Student: The starting design is an antibody Fv against a glycosyl transferase from Eubacteriales, possibly just one domain of it.

Target: MQIKLFHKSQKELANAINTVIDQYYNDEIDEVVLKRLIFSLVKNNESKVFKDKNFTTIIKQRCGKRRLELLEKIIINEDRRCDQ

Starting design: VH: QVQLVQSGAEVKKPGASVKVSCKASGYTFDSHSLSWVRQAPGQGIEWMGWINTLVGVTNYAQKVQGRVTMTTDRSTSTAYMDLRSLRSDDTAVYYCAREVVIRSGGGSNSYYMDVWGQGTTVTVSS VL: DVVMTQSPLSLPVTLGQPASISCRSSQSLVDSDGNTLLNWFQQRPGQSPRRLIYKVSNRYSGVPDRFSGSGSGTDFTLKISRVEAEDVGFYYCMQNTKSPDTFGGGTKVEIK

Co-folded model of the target and the binder:
């Protein structure tokens, strides 16, 4: 599936991310396609996704809790405890 | 054993560039992010930037923004830090450090430095 | 940026005696989840820093139980109950509650 790679605003980027995540939740795409599309969106719009090491305020607000949790699982390195 | 092995010491003139390597072993390279920090002689430790090794996203400290590039090479399990337009106050020991992340679920994550490289001394003198 | 202030800068200690290191932050280190993200690192002479304590008081695996951390809000303490020769070096506090991560200036522990 091809998608628009570059987005001129954080709002447009959040909408694109949400569309992809919603397609996954609706079983329209599988996990492999989900990861590929999300990686491409994030890589091409880094400063609109991240401020410092954390998501921008707009991404947090527009994605909402459920989508944001999935986004974290996809693009943040594996969750490991400090002494593991 | 988890290990980060850095490239050797460098002596540079002002205006030059330096590229420090950090080769990881003992774990799956893209399972952890990396930070770069530096320690000037007789000074504390200063954070320089971070790279998400899974996606390749970077974030740089404002003090070095515009002069630093952090990259990775997954095929060699190596991270690189390229610092340009060197000044005498860039003289320091540079460290890569592996990070463990704990996700909050609310978009705020905590990053903990768990393994450090041996350090690379960069000396900038005229 | 959060300023981390350590005291003392130098701490000579008699072998087998306790040592206490103070770290103060310019802002509260309590995050929105109620966690306090204050960490301690040890740097032995000629070595890179190594992890000691995270989240104020949690020792990493392999850290001797003579090391303990305490504190809340903006005031924190690292204690070594009985200093050994191998404890010589610098100790740094570090906060990762607020971006960017910031370190204290360090405390040199030495045997007198």
């Amino acid at each position: 599936m091809q998608i628009k790679l570059f987005h001129k605003s954080q709002k447009e980027l959040a909408n694109a991310i949400n569309t992809v995540i919603d397609q996954y939740y609706n079983d329209e795409i599988d996990e492999v396609v989900l990861k590929r599309l999300i990686f491409s969106l994030v890589k091409n719009n880094e400063s609109k996704v991240f401020k410092d090491k954390n998501f921008t305020t707009i991404i947090k607000q527009r994605c909402g809790k459920r989508r944001l949790e999935l986004l974290e699982k996809i693009i943040i390195n594996e969750d490991r405890r400090c002494d593991q | 054993q988890v290990q980060l092995v850095q490239s050797g010491a460098e002596v540079k003139k002002p205006g030059a560039s330096v590229k420090v390597s950090c080769k990881a072993s003992g774990y799956t390279f893209d399972s952890h992010s990396l930070s770069w920090v530096r320690q000037a002689p007789g000074q504390g430790i200063e954070w320089m930037g971070w790279i998400n090794t899974l996606v390749g996203v970077t974030n740089y400290a404002q003090k070095v923004q515009g002069r630093v590039t952090m990259t990775t090479d997954r095929s060699t399990s190596t991270a690189y830090m390229d610092l340009r337009s060197l000044r005498s106050d860039d003289t320091a020991v540079y460290y890569c450090a592996r990070e463990v992340v704990i996700r909050s679920g609310g978009g705020s994550n905590s990053y903990y430095m768990d393994v450090w490289g041996q350090g690379t001394t960069v000396t900038v003198s005229s | 940026d959060v300023v981390m202030t350590q005291s003392p800068l130098s701490l000579p200690v008699t072998l087998g005696q306790p040592a206490s290191i103070s770290c103060r932050s310019s802002q509260s280190l309590v995050d929105s989840d109620g966690n306090t993200l204050l960490n301690w690192f040890q740097q032995r002479p000629g070595q890179s820093p190594r992890r000691l304590i995270y989240k104020v008081s949690n020792r990493y695996s392999g850290v001797p139980d003579r090391f303990s951390g305490s504190g809340s809000g903006t005031d924190f303490t690292l204690k070594i109950s009985r200093v050994e020769a191998e404890d010589v070096g610098f100790y740094y506090c570090m906060q990762n509650t607020k971006s960017p991560d910031t370190f204290g200036g360090g405390t040199k522990v030495e045997i007198k």

How does it sit?

Tutor: All structures and effects on binding here are computed, not measured. H: and L: mark the binder's heavy and light chains, numbered sequentially; target residues have no prefix. In CDR-H2, H:L54 and H:V55 cover a hydrophobic patch formed by F39, V42 and I75. CDR-H3 runs past E72 and I76 toward C82, while H:E99 and L:D101 form salt bridges with K53. Each variant is compared with the reference, the best design so far.

Student: What do H:G105S and H:S108G do?

Tutor: Predicted affinity is lower. In CDR-H3, position 105 loses its backbone hydrogen bond to E72 and only grazes K65, while glycine at 108 lacks the hydroxyl that bonded to K60. Either loss could be responsible.

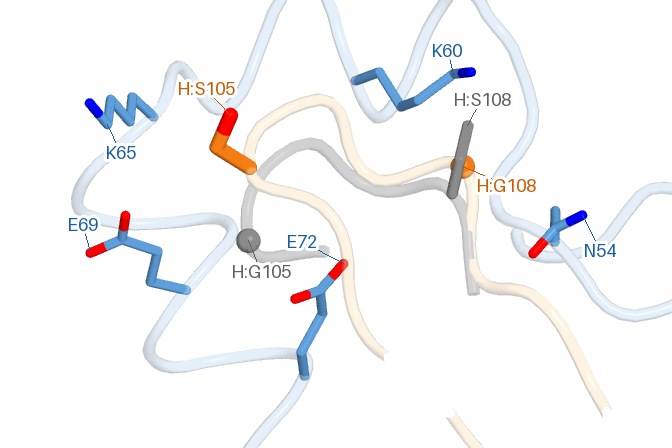
H:G105S and H:S108G near K60, K65 and E72, with old side chains gray, new ones orange and target residues blue. Only one of the repeated predictions is pictured each time, with dashes for its possible hydrogen bonds; a bond that most other predictions lack is treated as absent in the text.

Student: What about H:S31K with H:R103K?

Tutor: The pair is predicted to be harmless but no help, so the reference stays. H:K31 in CDR-H1 gains a salt bridge and a backbone bond with E78, and H:K103 keeps much of arginine's contact with E72, I76 and D79. Extra contacts need not improve a ranking.

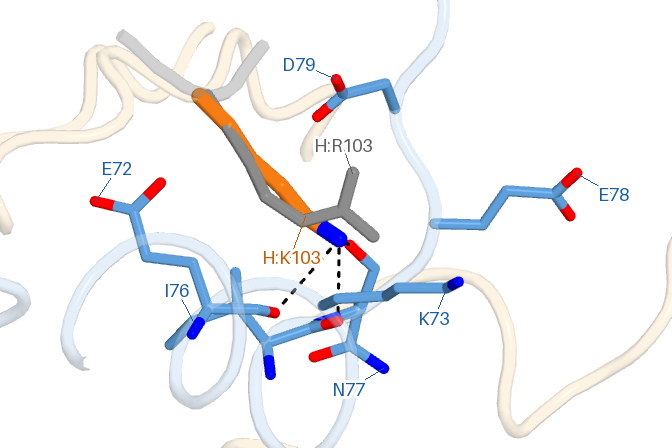
H:R103K beside E72, I76, N77 and D79.

Student: And H:S33A with H:S35L?

Tutor: This variant ranks far worse, with no reliable placement on the target. In CDR-H1, the backbone of H:S33 bonds to N77 in the reference, and H:S35 lies just within reach of K53. Leucine may crowd that lysine, though neither substitution is tested alone.

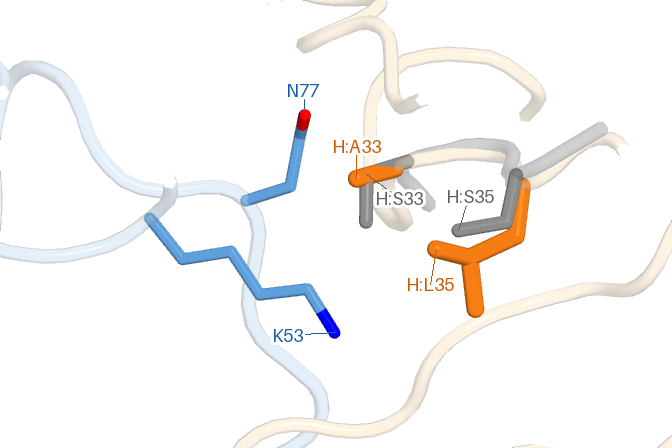
H:S33A and H:S35L with K53 and N77.

Student: How do H:T58I and H:N109S fare?

Tutor: The modelled interaction gets stronger, and this becomes the reference. H:I58 in CDR-H2 gains a backbone hydrogen bond to E46, and H:S109 bonds to E72 where asparagine's backbone reached N54. Nearby, H:S35 now bonds to K53, H:W47 meets D52 and H:W50 meets F50. The gain may come from this wider settling, and belongs to the pair.

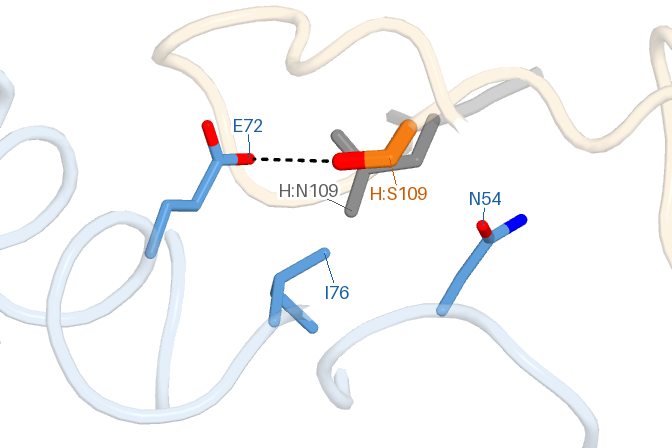
H:N109S among N54, E72 and I76.

Student: What happens with H:N59Y and L:D101Y?

Tutor: Predicted affinity is much lower. Position 59 loses its contact with D52. In CDR-L3, L:Y101 still hydrogen-bonds to K53, but a neutral ring cannot replace aspartate's salt bridge. That may contribute, as may the loss of the recently gained H:S35, H:W47 and H:W50 contacts.

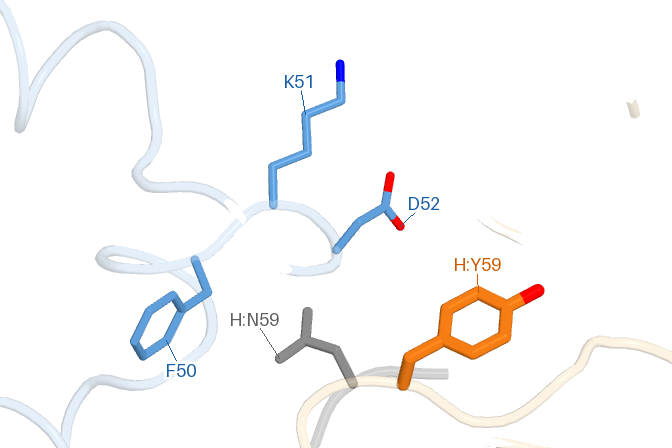
H:N59Y near F50, K51 and D52.

Student: And L:P100I alone?

Tutor: It is predicted to impair binding. Isoleucine lies more fully against D52 than proline does, but H:I58 loses its bond to E46 and L:S61 its bond to D83. Proline's rigidity in CDR-L3 may help position both chains.

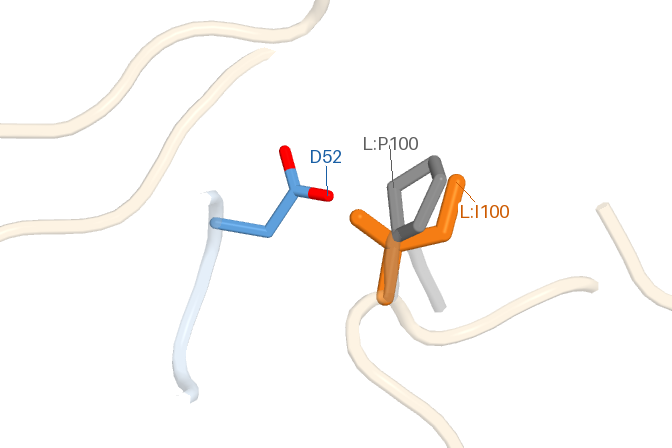
L:P100I next to D52.

Student: What does H:Y112V do?

Tutor: The modelled interaction gets much weaker. The CDR-H3 tyrosine rests against C82, whereas the shorter valine makes no lasting target contact. Contacts with F50, D52 and K53 also go, suggesting that the ring supports the wider interface.

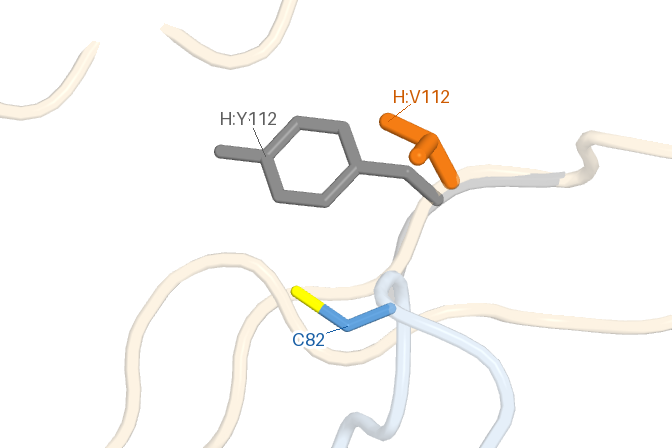
H:Y112V and the target's C82.

Student: How about H:I58E with H:G105D?

Tutor: They rank far worse, and the complex cannot be modelled with confidence. Both positions use their backbones to bond to glutamates, E46 and E72 respectively. Placing acids beside those acids plausibly causes repulsion.

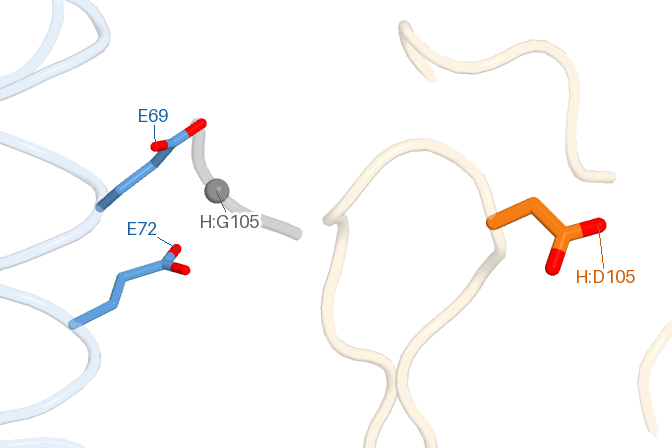
H:G105D near E69 and E72, with the variant overlaid on the reference pose.

Student: And H:V101L?

Tutor: It is predicted to be very harmful, leaving no dependable pose. This CDR-H3 valine nestles against I76 and N77 while pairing its backbone with that of R80. Leucine is also hydrophobic, but longer and differently branched, so shape probably matters here.

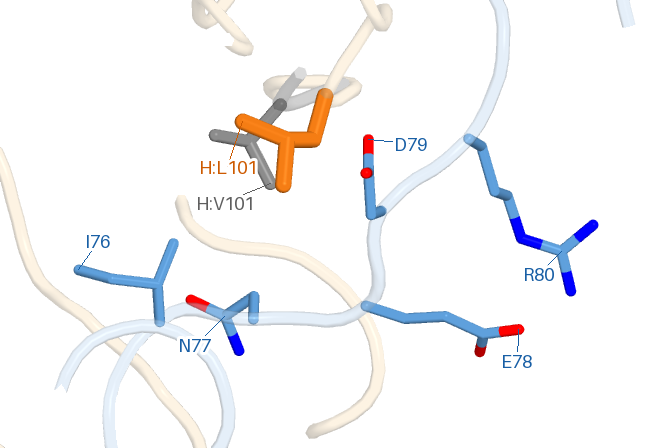
H:V101L by I76, N77 and R80, with the variant overlaid on the reference pose.

Student: What about H:N59R?

Tutor: Predicted affinity is higher, making this the new reference. Asparagine contacts only D52, while arginine extends along S47, F50 and D52. A long, flexible, positive side chain seems to suit this partly aromatic, partly acidic surface, although no salt bridge appears.

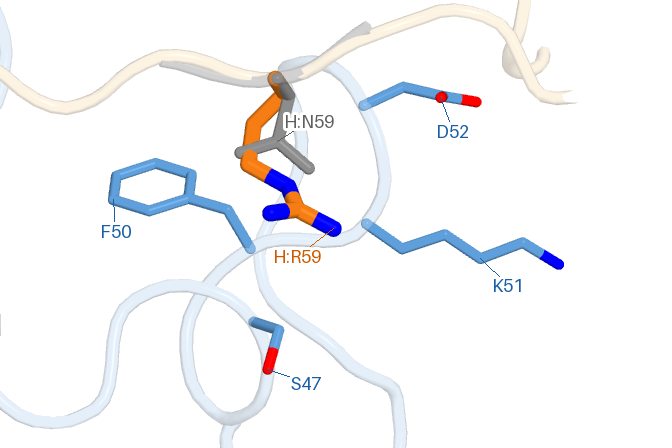
H:N59R alongside S47, F50 and D52.

Student: What do H:T53V and L:Y54W do together?

Tutor: They are predicted to improve binding, and both are carried forward. H:V53 gives up threonine's hydrogen bond to N77, while the framework residue L:W54 meets C82 and D83 as tyrosine does. H:H32, H:V100 and H:V101 now engage D79, with less contact at R80. The larger ring or this rearrangement could help, but their shares are unknown.

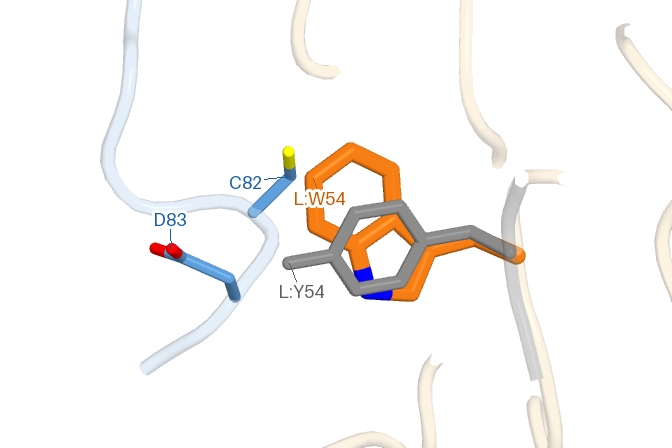
L:Y54W beside C82 and D83.

Student: And H:G106I?

Tutor: That ranks far worse. Isoleucine adds contact with K65, L68 and E69 where glycine only skims the helix, but H:R103 loses its packing with K73 and I76. The branched side chain probably distorts a CDR-H3 turn that suits glycine.

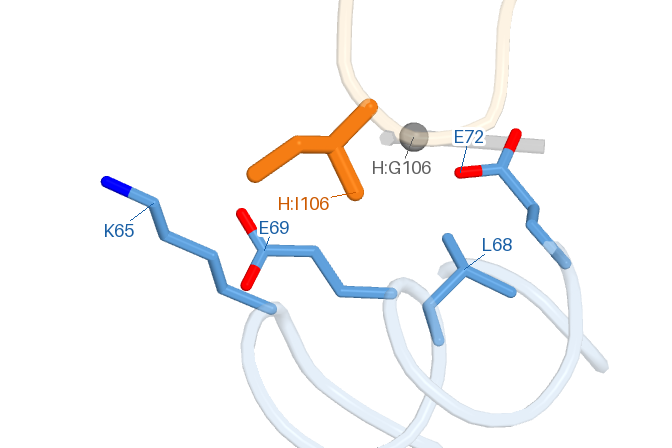
H:G106I near K65, L68, E69 and E72.

Student: How do H:V55P and L:W54H fare?

Tutor: Predicted affinity is far lower, and the placement becomes uncertain. Proline may bend CDR-H2 away from F39, V42 and I75, while histidine offers C82 and D83 a smaller, more polar ring than tryptophan. Either could explain it.

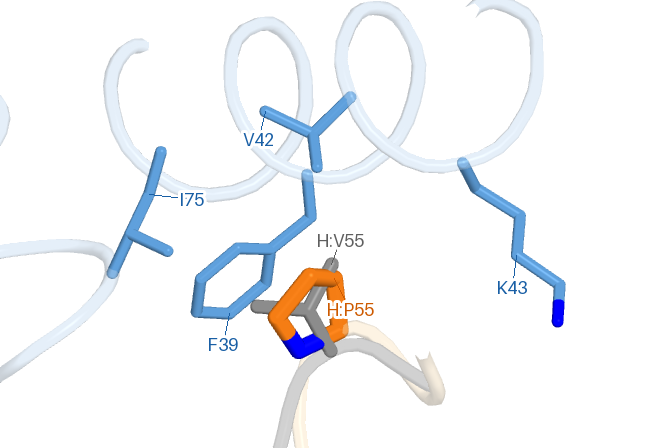
H:V55P with F39, V42, K43 and I75.

Student: What about H:N52H with H:S108D?

Tutor: The modelled interaction gets much weaker. H:H52 keeps the hydrogen bond to the backbone of I75, and H:D108 turns serine's bond with K60 into a salt bridge, so the local contacts do not explain it. Elsewhere, H:S35, H:W47 and H:W50 lose contacts with K53, D52 and F50, hinting at a shifted fit.

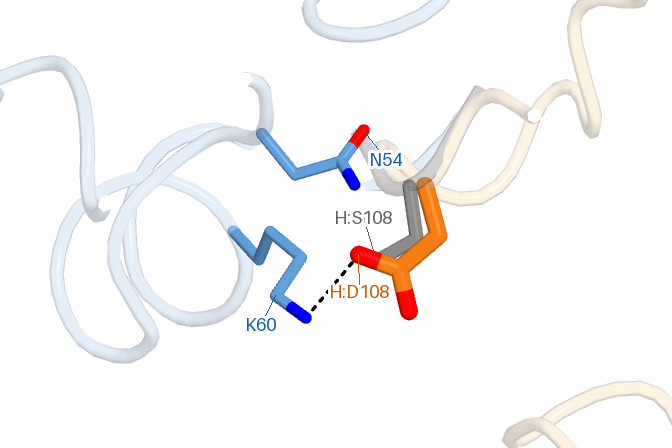
H:S108D near N54 and K60.

Student: And H:V55D with L:P100R?

Tutor: These are predicted to be very harmful, and no trustworthy pose emerges. Aspartate puts a charge where valine meets F39, V42 and I75, a likely penalty. Arginine could complement D52, but it removes the proline whose replacement by isoleucine also ranks worse.

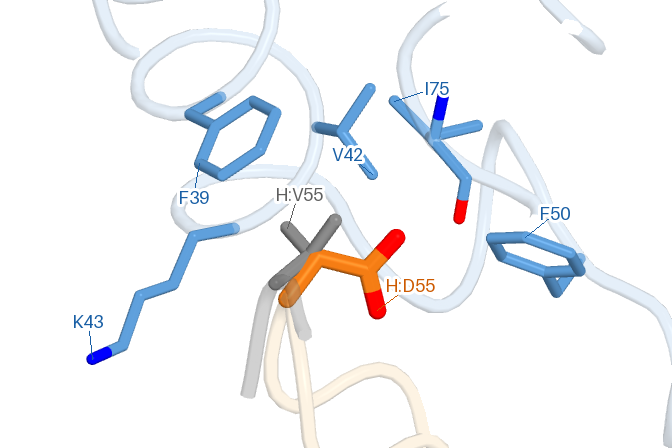
H:V55D by F39, V42 and I75, with the variant overlaid on the reference pose.

Student: What does H:S104E do?

Tutor: It ranks worse. This CDR-H3 serine bonds to E72 through both backbone and side chain, whereas glutamate keeps no stable target contact. Repulsion between the acids is a likely reason.

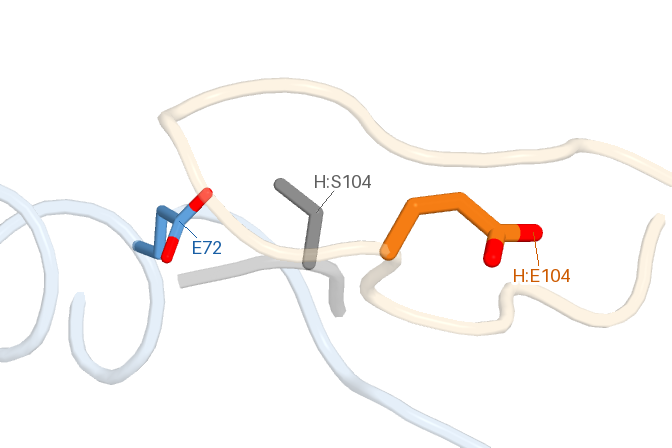
H:S104E and the target's E72.

Student: And L:Y60F with L:S99R?

Tutor: They are predicted to impair binding severely, with no convincing complex. Phenylalanine keeps the CDR-L2 ring that meets C82 but drops its hydroxyl. Arginine replaces a small CDR-L3 serine at the edge of the K51 to N54 loop, where it may be crowded or repelled by lysines. The effects cannot be separated.

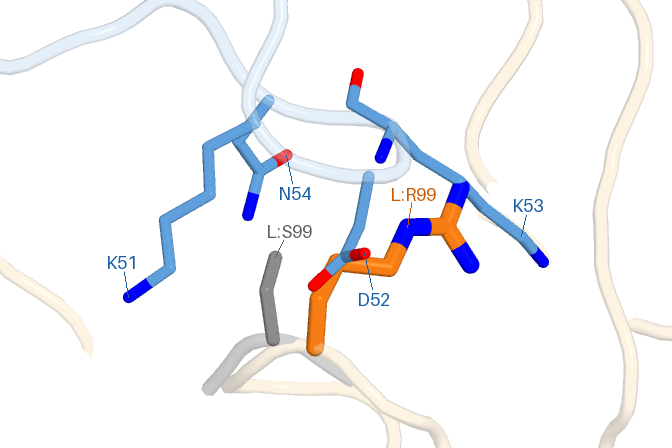
L:S99R near K51, D52, K53 and N54, with the variant overlaid on the reference pose.

Student: Which design is best overall?

Tutor: The one carrying H:T53V, H:T58I, H:N59R, H:N109S and L:Y54W. It ranks far better than the start, and its interface is predicted with confidence.

Final design: VH: QVQLVQSGAEVKKPGASVKVSCKASGYTFDSHSLSWVRQAPGQGIEWMGWINVLVGVIRYAQKVQGRVTMTTDRSTSTAYMDLRSLRSDDTAVYYCAREVVIRSGGGSSSYYMDVWGQGTTVTVSS VL: DVVMTQSPLSLPVTLGQPASISCRSSQSLVDSDGNTLLNWFQQRPGQSPRRLIWKVSNRYSGVPDRFSGSGSGTDFTLKISRVEAEDVGFYYCMQNTKSPDTFGGGTKVEIK

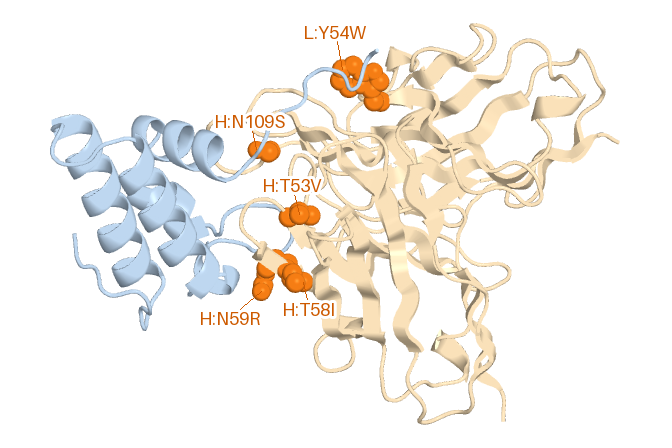
The whole final complex, with the target pale blue, the binder pale orange and side chains differing from the start as orange spheres.

Student: So what does this target want from a binder?

Tutor: The predictions favor hydrophobic H:L54 and H:V55 over F39, V42 and I75, a compact valine at H:101 against I76, and arginine at H:59 along F50 and D52. K53 is best served by the acids H:E99 and L:D101, with H:W50 and H:Y111 alongside and the small H:S35 bonding to it. Around C82, they favor the aromatic rings of H:Y112, L:W54 and L:Y60. Facing E72, they favor serines and glycines from H:104 to H:109, which offer hydroxyls and backbone hydrogen bonds.

They argue against acids near E72, extra bulk at H:101 or H:106, a small side chain at H:112, and replacing the proline at L:100. Charge or proline at H:55 also looks risky, though that evidence comes only from paired substitutions. A new contact seems worthwhile only when the rest of the interface stays well seated.